Side-chain changes in a minibinder against a DinB family protein

The binder covers a mostly helical surface of a DinB family protein from Bacillales. The target's hydrophobic first helix runs through the site, flanked by helices that mix nonpolar side chains with histidines and charged residues. All structures and outcomes described here are computed predictions, plausible but untested by measurement.

Target sequence: MSVILALTVSFCLTVTHAWLGSFVLSKTSSPLLTKEVIQTMQVGDIERYFQEADRYVEEVIESFTDTFDELIEKEPSWKANGQVIGKTPRQLLIHSITHEFHHKGQIVAMLRLLNHTPENTDILVLE

Starting minibinder, 87 residues: NSSISAFSRRYRRELLELFMAAIAAKPGELVDELIDLGEDFLESFGLDPEENAATFESFRDRLKAAKTEEEFDAVALEFHSFLNELI

Modelled complex:
Amino acid sequence: MSVILALTVSFCLTVTHAWLGSFVLSKTSSPLLTKEVIQTMQVGDIERYFQEADRYVEEVIESFTDTFDELIEKEPSWKANGQVIGKTPRQLLIHSITHEFHHKGQIVAMLRLLNHTPENTDILVLE
Amino acid sequence: NSSISAFSRRYRRELLELFMAAIAAKPGELVDELIDLGEDFLESFGLDPEENAATFESFRDRLKAAKTEEEFDAVALEFHSFLNELI
């Protein structure tokens, strides 16, 4: 398994695990992937990480429908000396979804650089 | 609400497909994109990457200078750990 693959997964999905899974839902106190986990990630682990992120999004929508605008104030679980911060479920849900779309575009661009970048020798393009 | 869930699941499958294709990727060709992902990662936790610009440029240079996959992976893991300590 390529480390760059697992890192890309971490950069794309940890936002959802941290803000929705831990901060909003309190379903995990350890949302970040460690170096050791990244080094040993297999395809099945990656699929579970995606599936858990989707589950957190669904749970926030279902559980916080009537309280989307109520401020949650607490220390983030992942920061050892973190300050109390305030966020609403609506802010964090929109943030997580928007972040996911942004990274989808980045992943597509990465794939094109590696697998689908056409060689273009058209003289008009060279000008 | 269920429209939001359906939308997220649609993009999840696309991300998995693209991600599986990236397994065969050549890591050295993705350095600038990996750094960009890391900058966006900091921003998603409310941090400004410019406060660490020199460190990001050092990681970019080290990733571009790596001559083996093993060297590349070691620097990339260090980059990830650095970001985890900041957020």

Each candidate is built on the baseline, the best design so far, and compared with it. Substitutions are always in the binder, and target residues are labelled as such.

The first candidate is F19->L/F45->G/L77->Q. Binder F19 touches target L5, F45 lies among target T14, V15, A18, W19 and W78, and L77 meets target V3, K35, I38 and Q39. Once these substitutions are made, the predicted interaction is severely undermined. No reliable bound arrangement emerges, perhaps because three separate patches lose nonpolar surface at once.

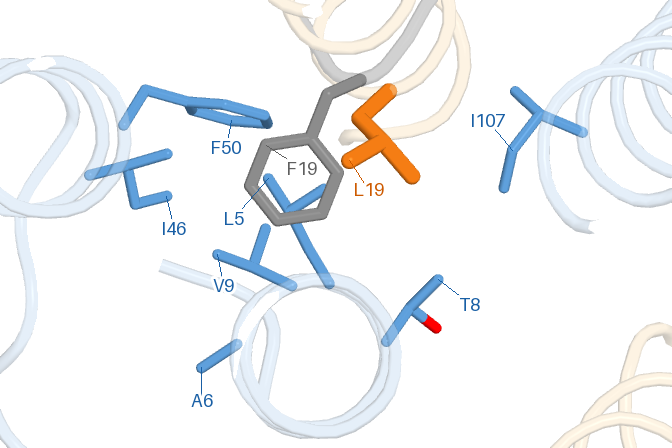
F19->L near target L5, V9 and F50, with the old side chain gray, the new one orange and target residues blue. Each close-up shows one of several predicted models, with close polar atoms joined by dashes; the text counts only contacts that most of the models share.

Next comes A6->P/D40->S/L77->Y. Binder A6 has no lasting contact, D40 hydrogen-bonds to target H102 and Q106, and L77 lies on the binder's fourth helix against target V3 and I38. Under these substitutions, predicted affinity moves upward, and all three enter the baseline. Serine keeps both hydrogen bonds, tyrosine keeps leucine's partners, and proline stays clear of the target. The larger ring may cover its patch better, though its contribution is not isolated.

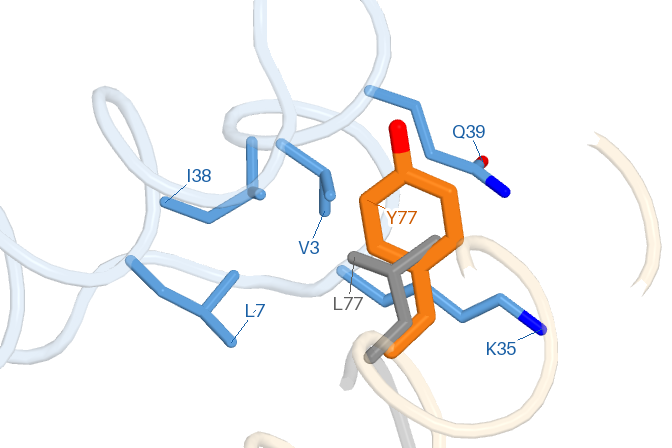
L77->Y among target V3, L7, K35, I38 and Q39.

In L18->M/A21->L/S44->D, the old L18 touches target T8, I107, M110 and L111, A21 touches target L114 and H116, and S44 rests against target V15 and H99. If these substitutions are made, binding is predicted to be comparable, so the baseline stays. Aspartate adds hydrogen bonds to target H99 and H103, while methionine reaches only target L111 and P118 and position 21 loses contact. Gains and losses may cancel.

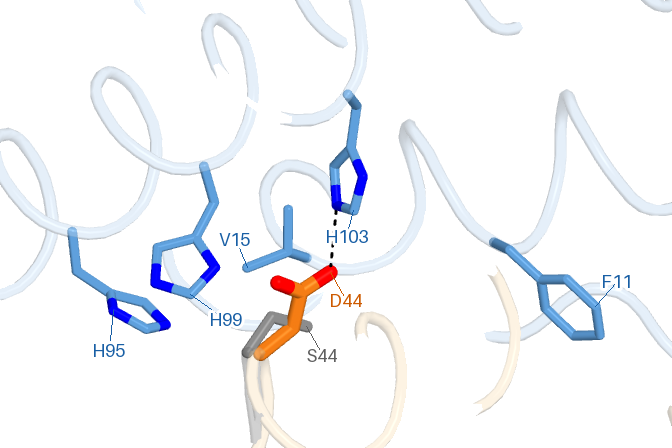
S44->D beside target V15, H95, H99 and H103.

R12->D/L15->R/L34->Q changes an arginine that grazes target F50 and Q51, a leucine against target V9 and F50, and another against target L7 and F11. With these substitutions, modelled binding weakens. The binder shifts, D12 has no steady partner, and R15 only brushes target L111. Although Q34 hydrogen-bonds to target T8, that probably cannot repay the loss of two hydrophobic side chains.

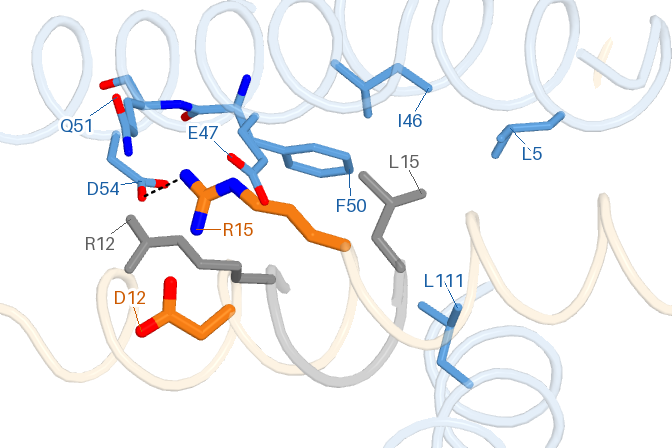
L15->R and R12->D with target F50, Q51, D54 and L111.

S3->P/A22->L alters a loop serine without steady contacts and a first-helix alanine that scarcely reaches target S2 and L114. Bearing these substitutions, the binder is predicted to bind far more strongly, and both join the baseline. Leucine nestles among target L5, T8, M110 and L111. The binder also shifts, bringing P6 onto target V57 and I61, and R12 onto target D54. Filling a nonpolar hollow is the likeliest explanation, although P3, which makes no steady contact, could help by stiffening the loop.

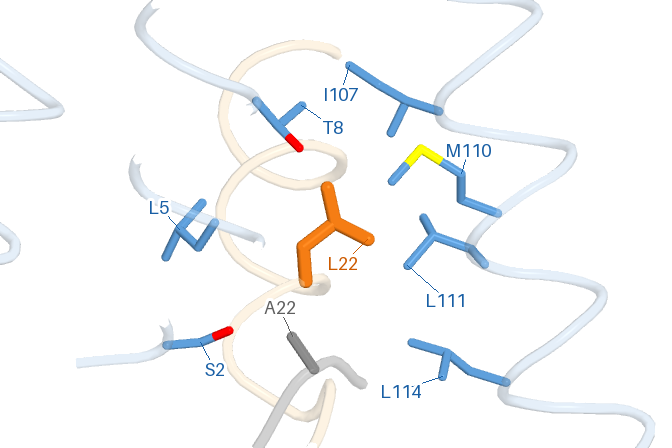
A22->L among target L5, T8, M110 and L111.

In Y11->F/M20->D/K26->P, the tyrosine starts against target K104, the methionine against target V43 and I46, and the lysine just within reach of target I4. My read of the prediction is a loss in affinity. In a shifted pose, phenylalanine finds a broad patch including target C12, L13, F50 and I107, but D20 and P26 have no steady partners. Losing the methionine packing and the P6 contacts may outweigh that gain.

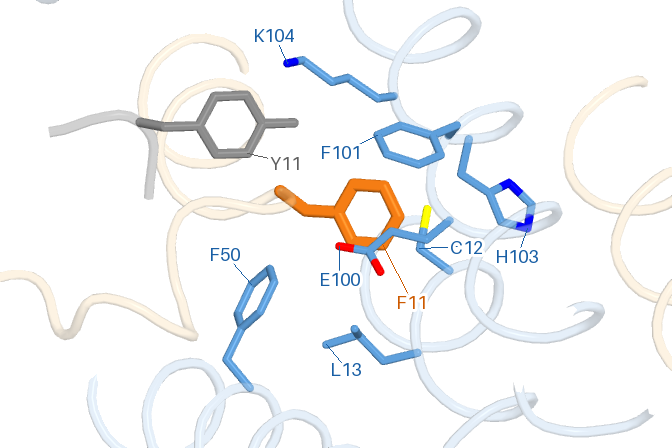
Y11->F near target C12, F50 and K104, with the old binder laid onto the new pose.

E33->A/S44->G trims two residues of the second helix. E33 lies against target M110 and L113, and S44 against target V15 and H99. Once both are changed, the computed interaction is undermined. Alanine retains only target M110, while glycine keeps the backbone hydrogen bonds to target W19 and H95 but loses the packing. Reduced contact and a more flexible helix are plausible causes.

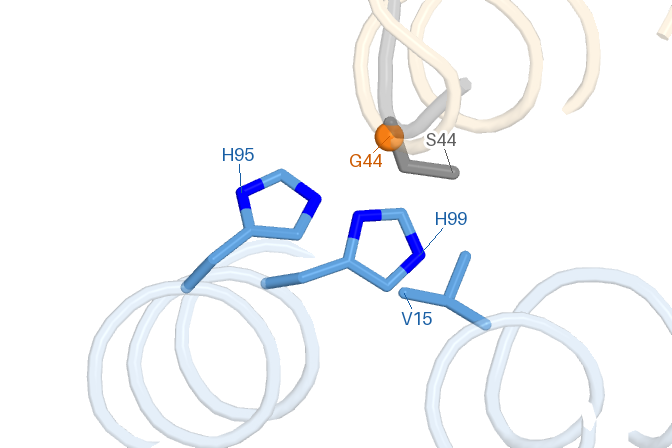
S44->G beside target V15, H95 and H99.

Y11->F/E33->A pairs two earlier substitutions, at residues touching target K104 and target M110 and L113, respectively. Under this pair, predicted affinity moves sharply downward. Phenylalanine again gains neighbors, including target C12 and F50, while position 33 loses target L113 and P6 leaves its patch. A richer set of local contacts may come at the expense of the fit elsewhere.

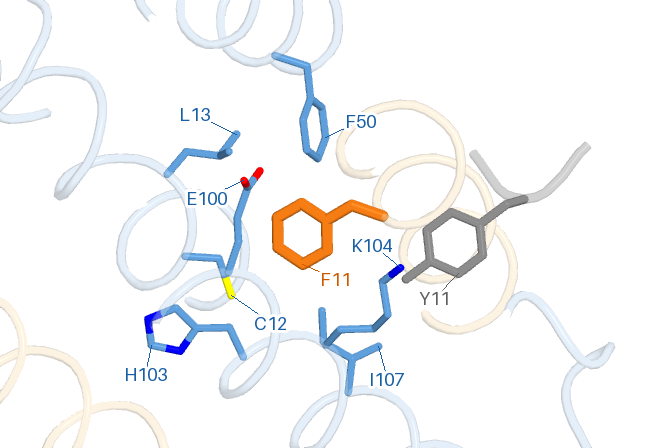
Y11->F near target F50, H103 and I107, with the old binder overlaid on the new pose.

M20->D/N52->H replaces the methionine on target V43 and I46 and a third-helix asparagine with no steady target partner. If these substitutions are made, binding is expected to be much poorer. Neither new residue holds a contact, and P6 and F7 lose theirs. A carboxylate probably suits the valine and isoleucine patch badly, though the contacts do not explain why this loss exceeds the earlier one involving D20.

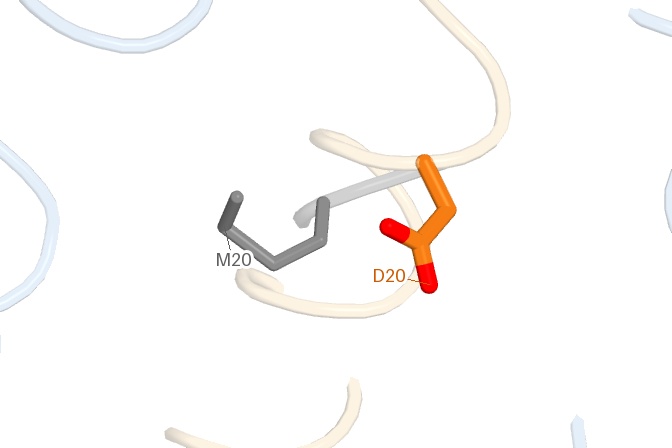
M20->D, with the old binder laid onto the new pose and no target residue close enough to draw.

L30->E/L37->F/L83->S changes three leucines. L30 touches target I4, M110, L113 and L114, L37 touches target T8, F11, Q106 and M110, and L83 touches target F11. With these substitutions, predicted binding weakens greatly. Glutamate keeps only target I4, phenylalanine trades target Q106 and M110 for H103 and I107, and serine stays on target F11. Charge in the nonpolar cluster around position 30 is one likely cost.

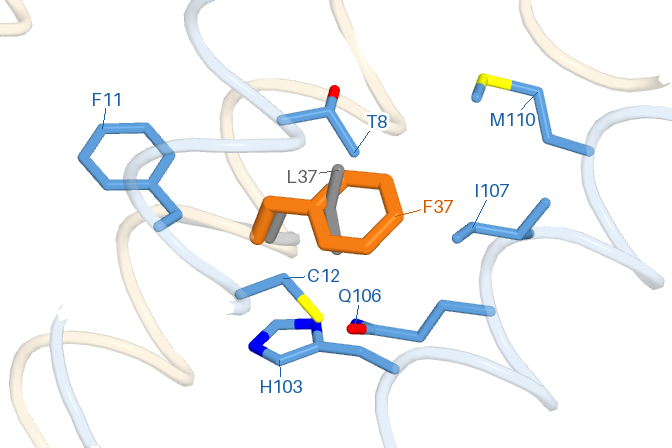
L37->F among target T8, F11, H103 and I107.

In E33->W/S40->Q/F45->V, the glutamate starts on target M110 and L113, the serine bonds to target H102 and Q106, and the phenylalanine fills the pocket by target W19. Bearing these substitutions, the binder is modelled to bind far less strongly. Tryptophan hydrogen-bonds to target T8, but glutamine drops the bond to target H102, and valine reaches only target W78. Valine seems too small for this pocket.

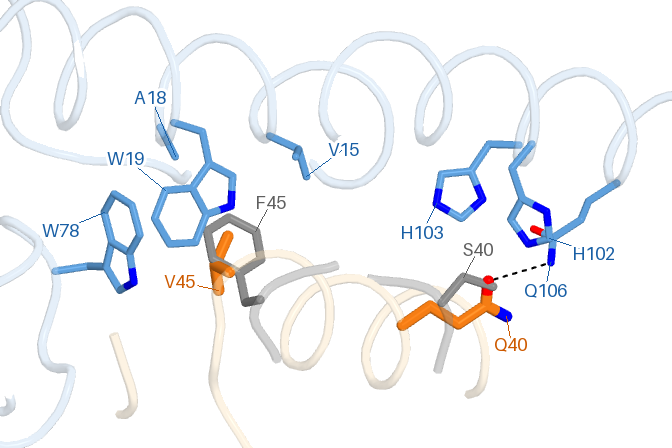
F45->V and S40->Q with target W19, W78, H102 and Q106.

The next candidate is R12->M/E29->K/F41->H. R12 forms salt bridges with target D54 and E100, E29 skims target I4 and L114, and F41 rests on target F11 and T14. Here the prediction reads as a large loss in affinity. Methionine keeps only target F50, lysine touches target L114, and histidine adds a hydrogen bond to the backbone of target F11. The missing salt bridges probably matter, as may the more polar ring at 41.

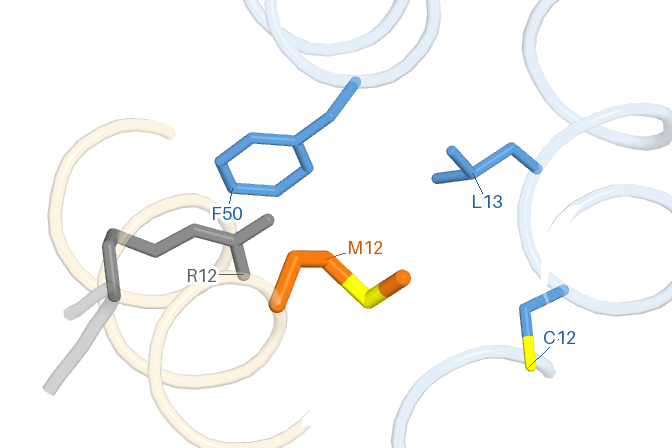
R12->M near target C12, L13 and F50, with the old binder overlaid on the new pose.

R12->P/L15->Y/N84->D replaces the same arginine, the leucine on target F50, E100 and K104, and an asparagine bonded to the backbone of target L33. Once these are made, the predicted interaction is badly undermined. Tyrosine finds target T8, V9 and I107, but the arginine's salt bridges and the asparagine's hydrogen bond disappear. Proline may also distort the first helix, and aspartate lacks asparagine's side-chain donor.

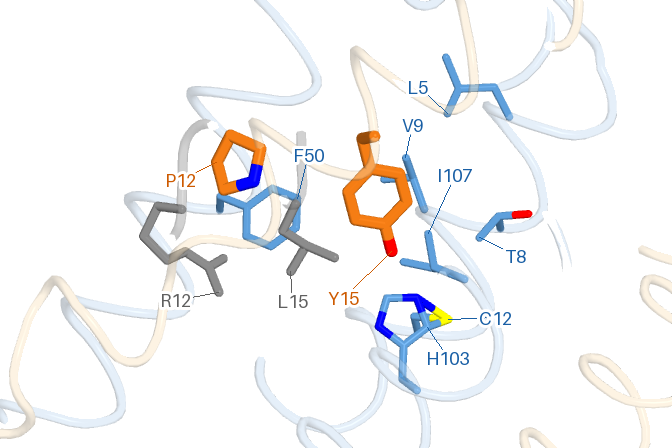
L15->Y and R12->P near target V9, F50 and I107, with the old binder laid onto the new pose.

In F7->M/F41->D/S44->A, the old F7 touches target I97, F41 touches target F11 and T14, and S44 touches target V15 and H99. If these substitutions are made, binding is expected to be far poorer. The binder cannot be placed with confidence, so its new contacts are unknown. Burying aspartate against target F11 would be costly, which makes it the leading suspect.

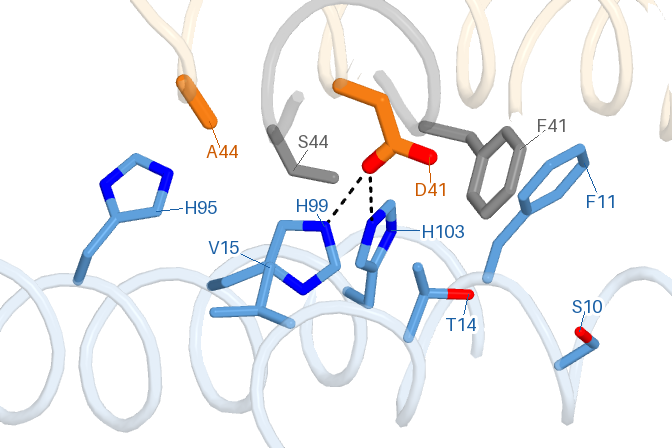
F41->D and S44->A with target F11, T14, V15 and H99.

L15->F/M20->A/L22->R falls within the first helix, where L15 meets target F50, M20 meets target V43 and I46, and L22 fills the hollow by target L5 and M110. With these substitutions, computed binding weakens greatly. The binder shifts, leaving phenylalanine on target I107 and alanine without a partner. Arginine turns to target L114 and H116, probably because the hollow cannot accommodate its charge.

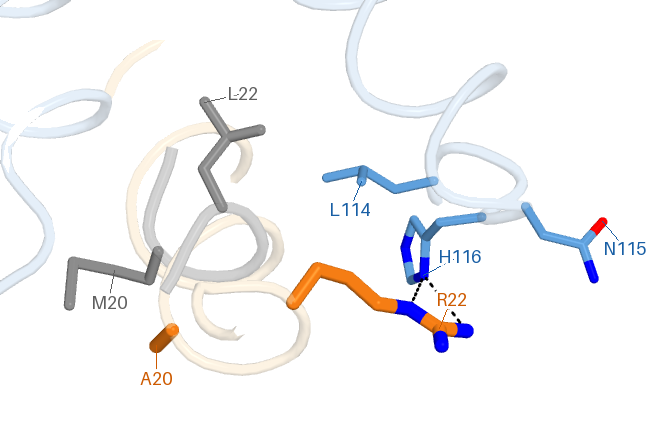
L22->R and M20->A with target L114, N115 and H116, the old binder overlaid on the new pose.

F19->M/I87->V changes a ring lying among target T8, V9, C12, L13, F50 and I107, and the terminal residue on target L32. Bearing these substitutions, the binder is predicted to bind with about the same strength, and the baseline stays. Methionine holds target V9, L13 and I107, while valine keeps the packing and the backbone hydrogen bonds to target W78 and K79. Both sites appear to tolerate a somewhat smaller hydrophobic residue.

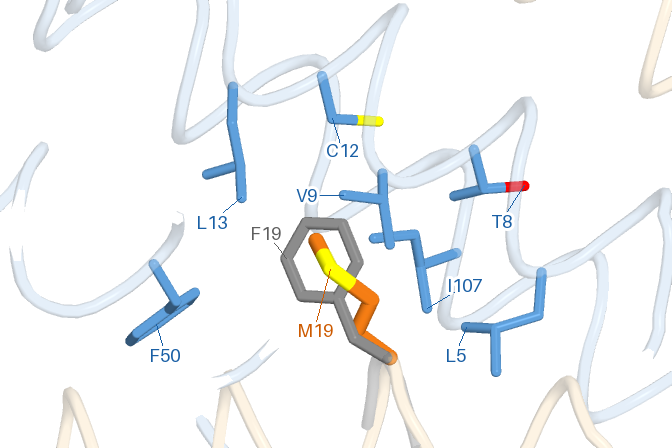
F19->M among target V9, L13, F50 and I107.

E29->W/F45->K replaces the loop glutamate that skims target I4 and L114 and the phenylalanine in the pocket by target W19 and W78. My read of this prediction is a large loss in affinity. Tryptophan finds no steady partner, and lysine only grazes target V15, W19 and H95. As with glycine and valine at 45, the pocket probably goes unfilled, although none of these replacements is tested alone.

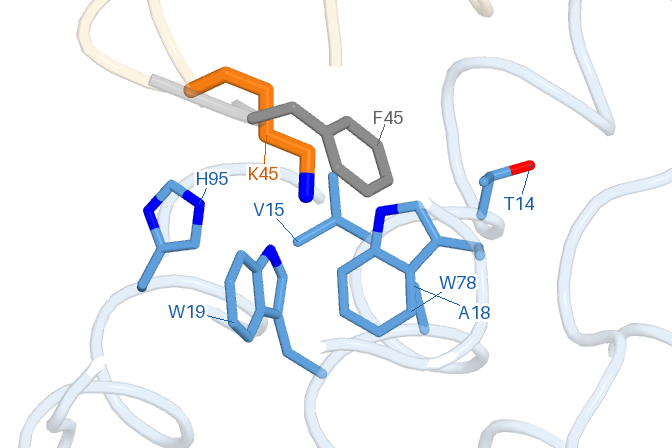
F45->K beside target V15, A18, W19 and W78.

The best design is the fifth candidate, which carries S3->P/A6->P/A22->L/D40->S/L77->Y relative to the start. It is predicted to bind far better than the starting design, and its interface is modelled with confidence.

Final sequence: NSPISPFSRRYRRELLELFMALIAAKPGELVDELIDLGESFLESFGLDPEENAATFESFRDRLKAAKTEEEFDAVAYEFHSFLNELI

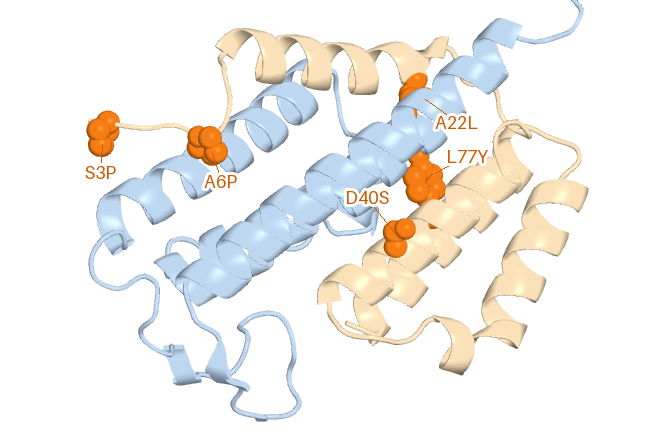
The final complex, with the target pale blue, the binder pale orange and the side chains that differ from the start as orange spheres.

The predictions favor a binder that surrounds the target's first helix with hydrophobic side chains. That means leucine at 22 for the hollow by target L5 and M110, leucines at 30, 34 and 37, phenylalanine at 41 against target F11, and phenylalanine at 45 by target W19 and W78. Leucine at 15, methionine at 20 and tyrosine at 77 extend the packing, while position 19 appears to accept phenylalanine or methionine.

Around this core, the predictions favor arginine at 12 for target D54 and E100, a small hydrogen-bonding residue at 40 for target H102 and Q106, serine or aspartate at 44, and asparagine at 84. The best design also has prolines at 3 and 6 and retains Y11 and E33. Because substitutions come in groups, each preference is an inference. Taken together, the predictions argue against putting charge into the nonpolar patches, shrinking the residue at 45, or giving up the salt bridges at 12.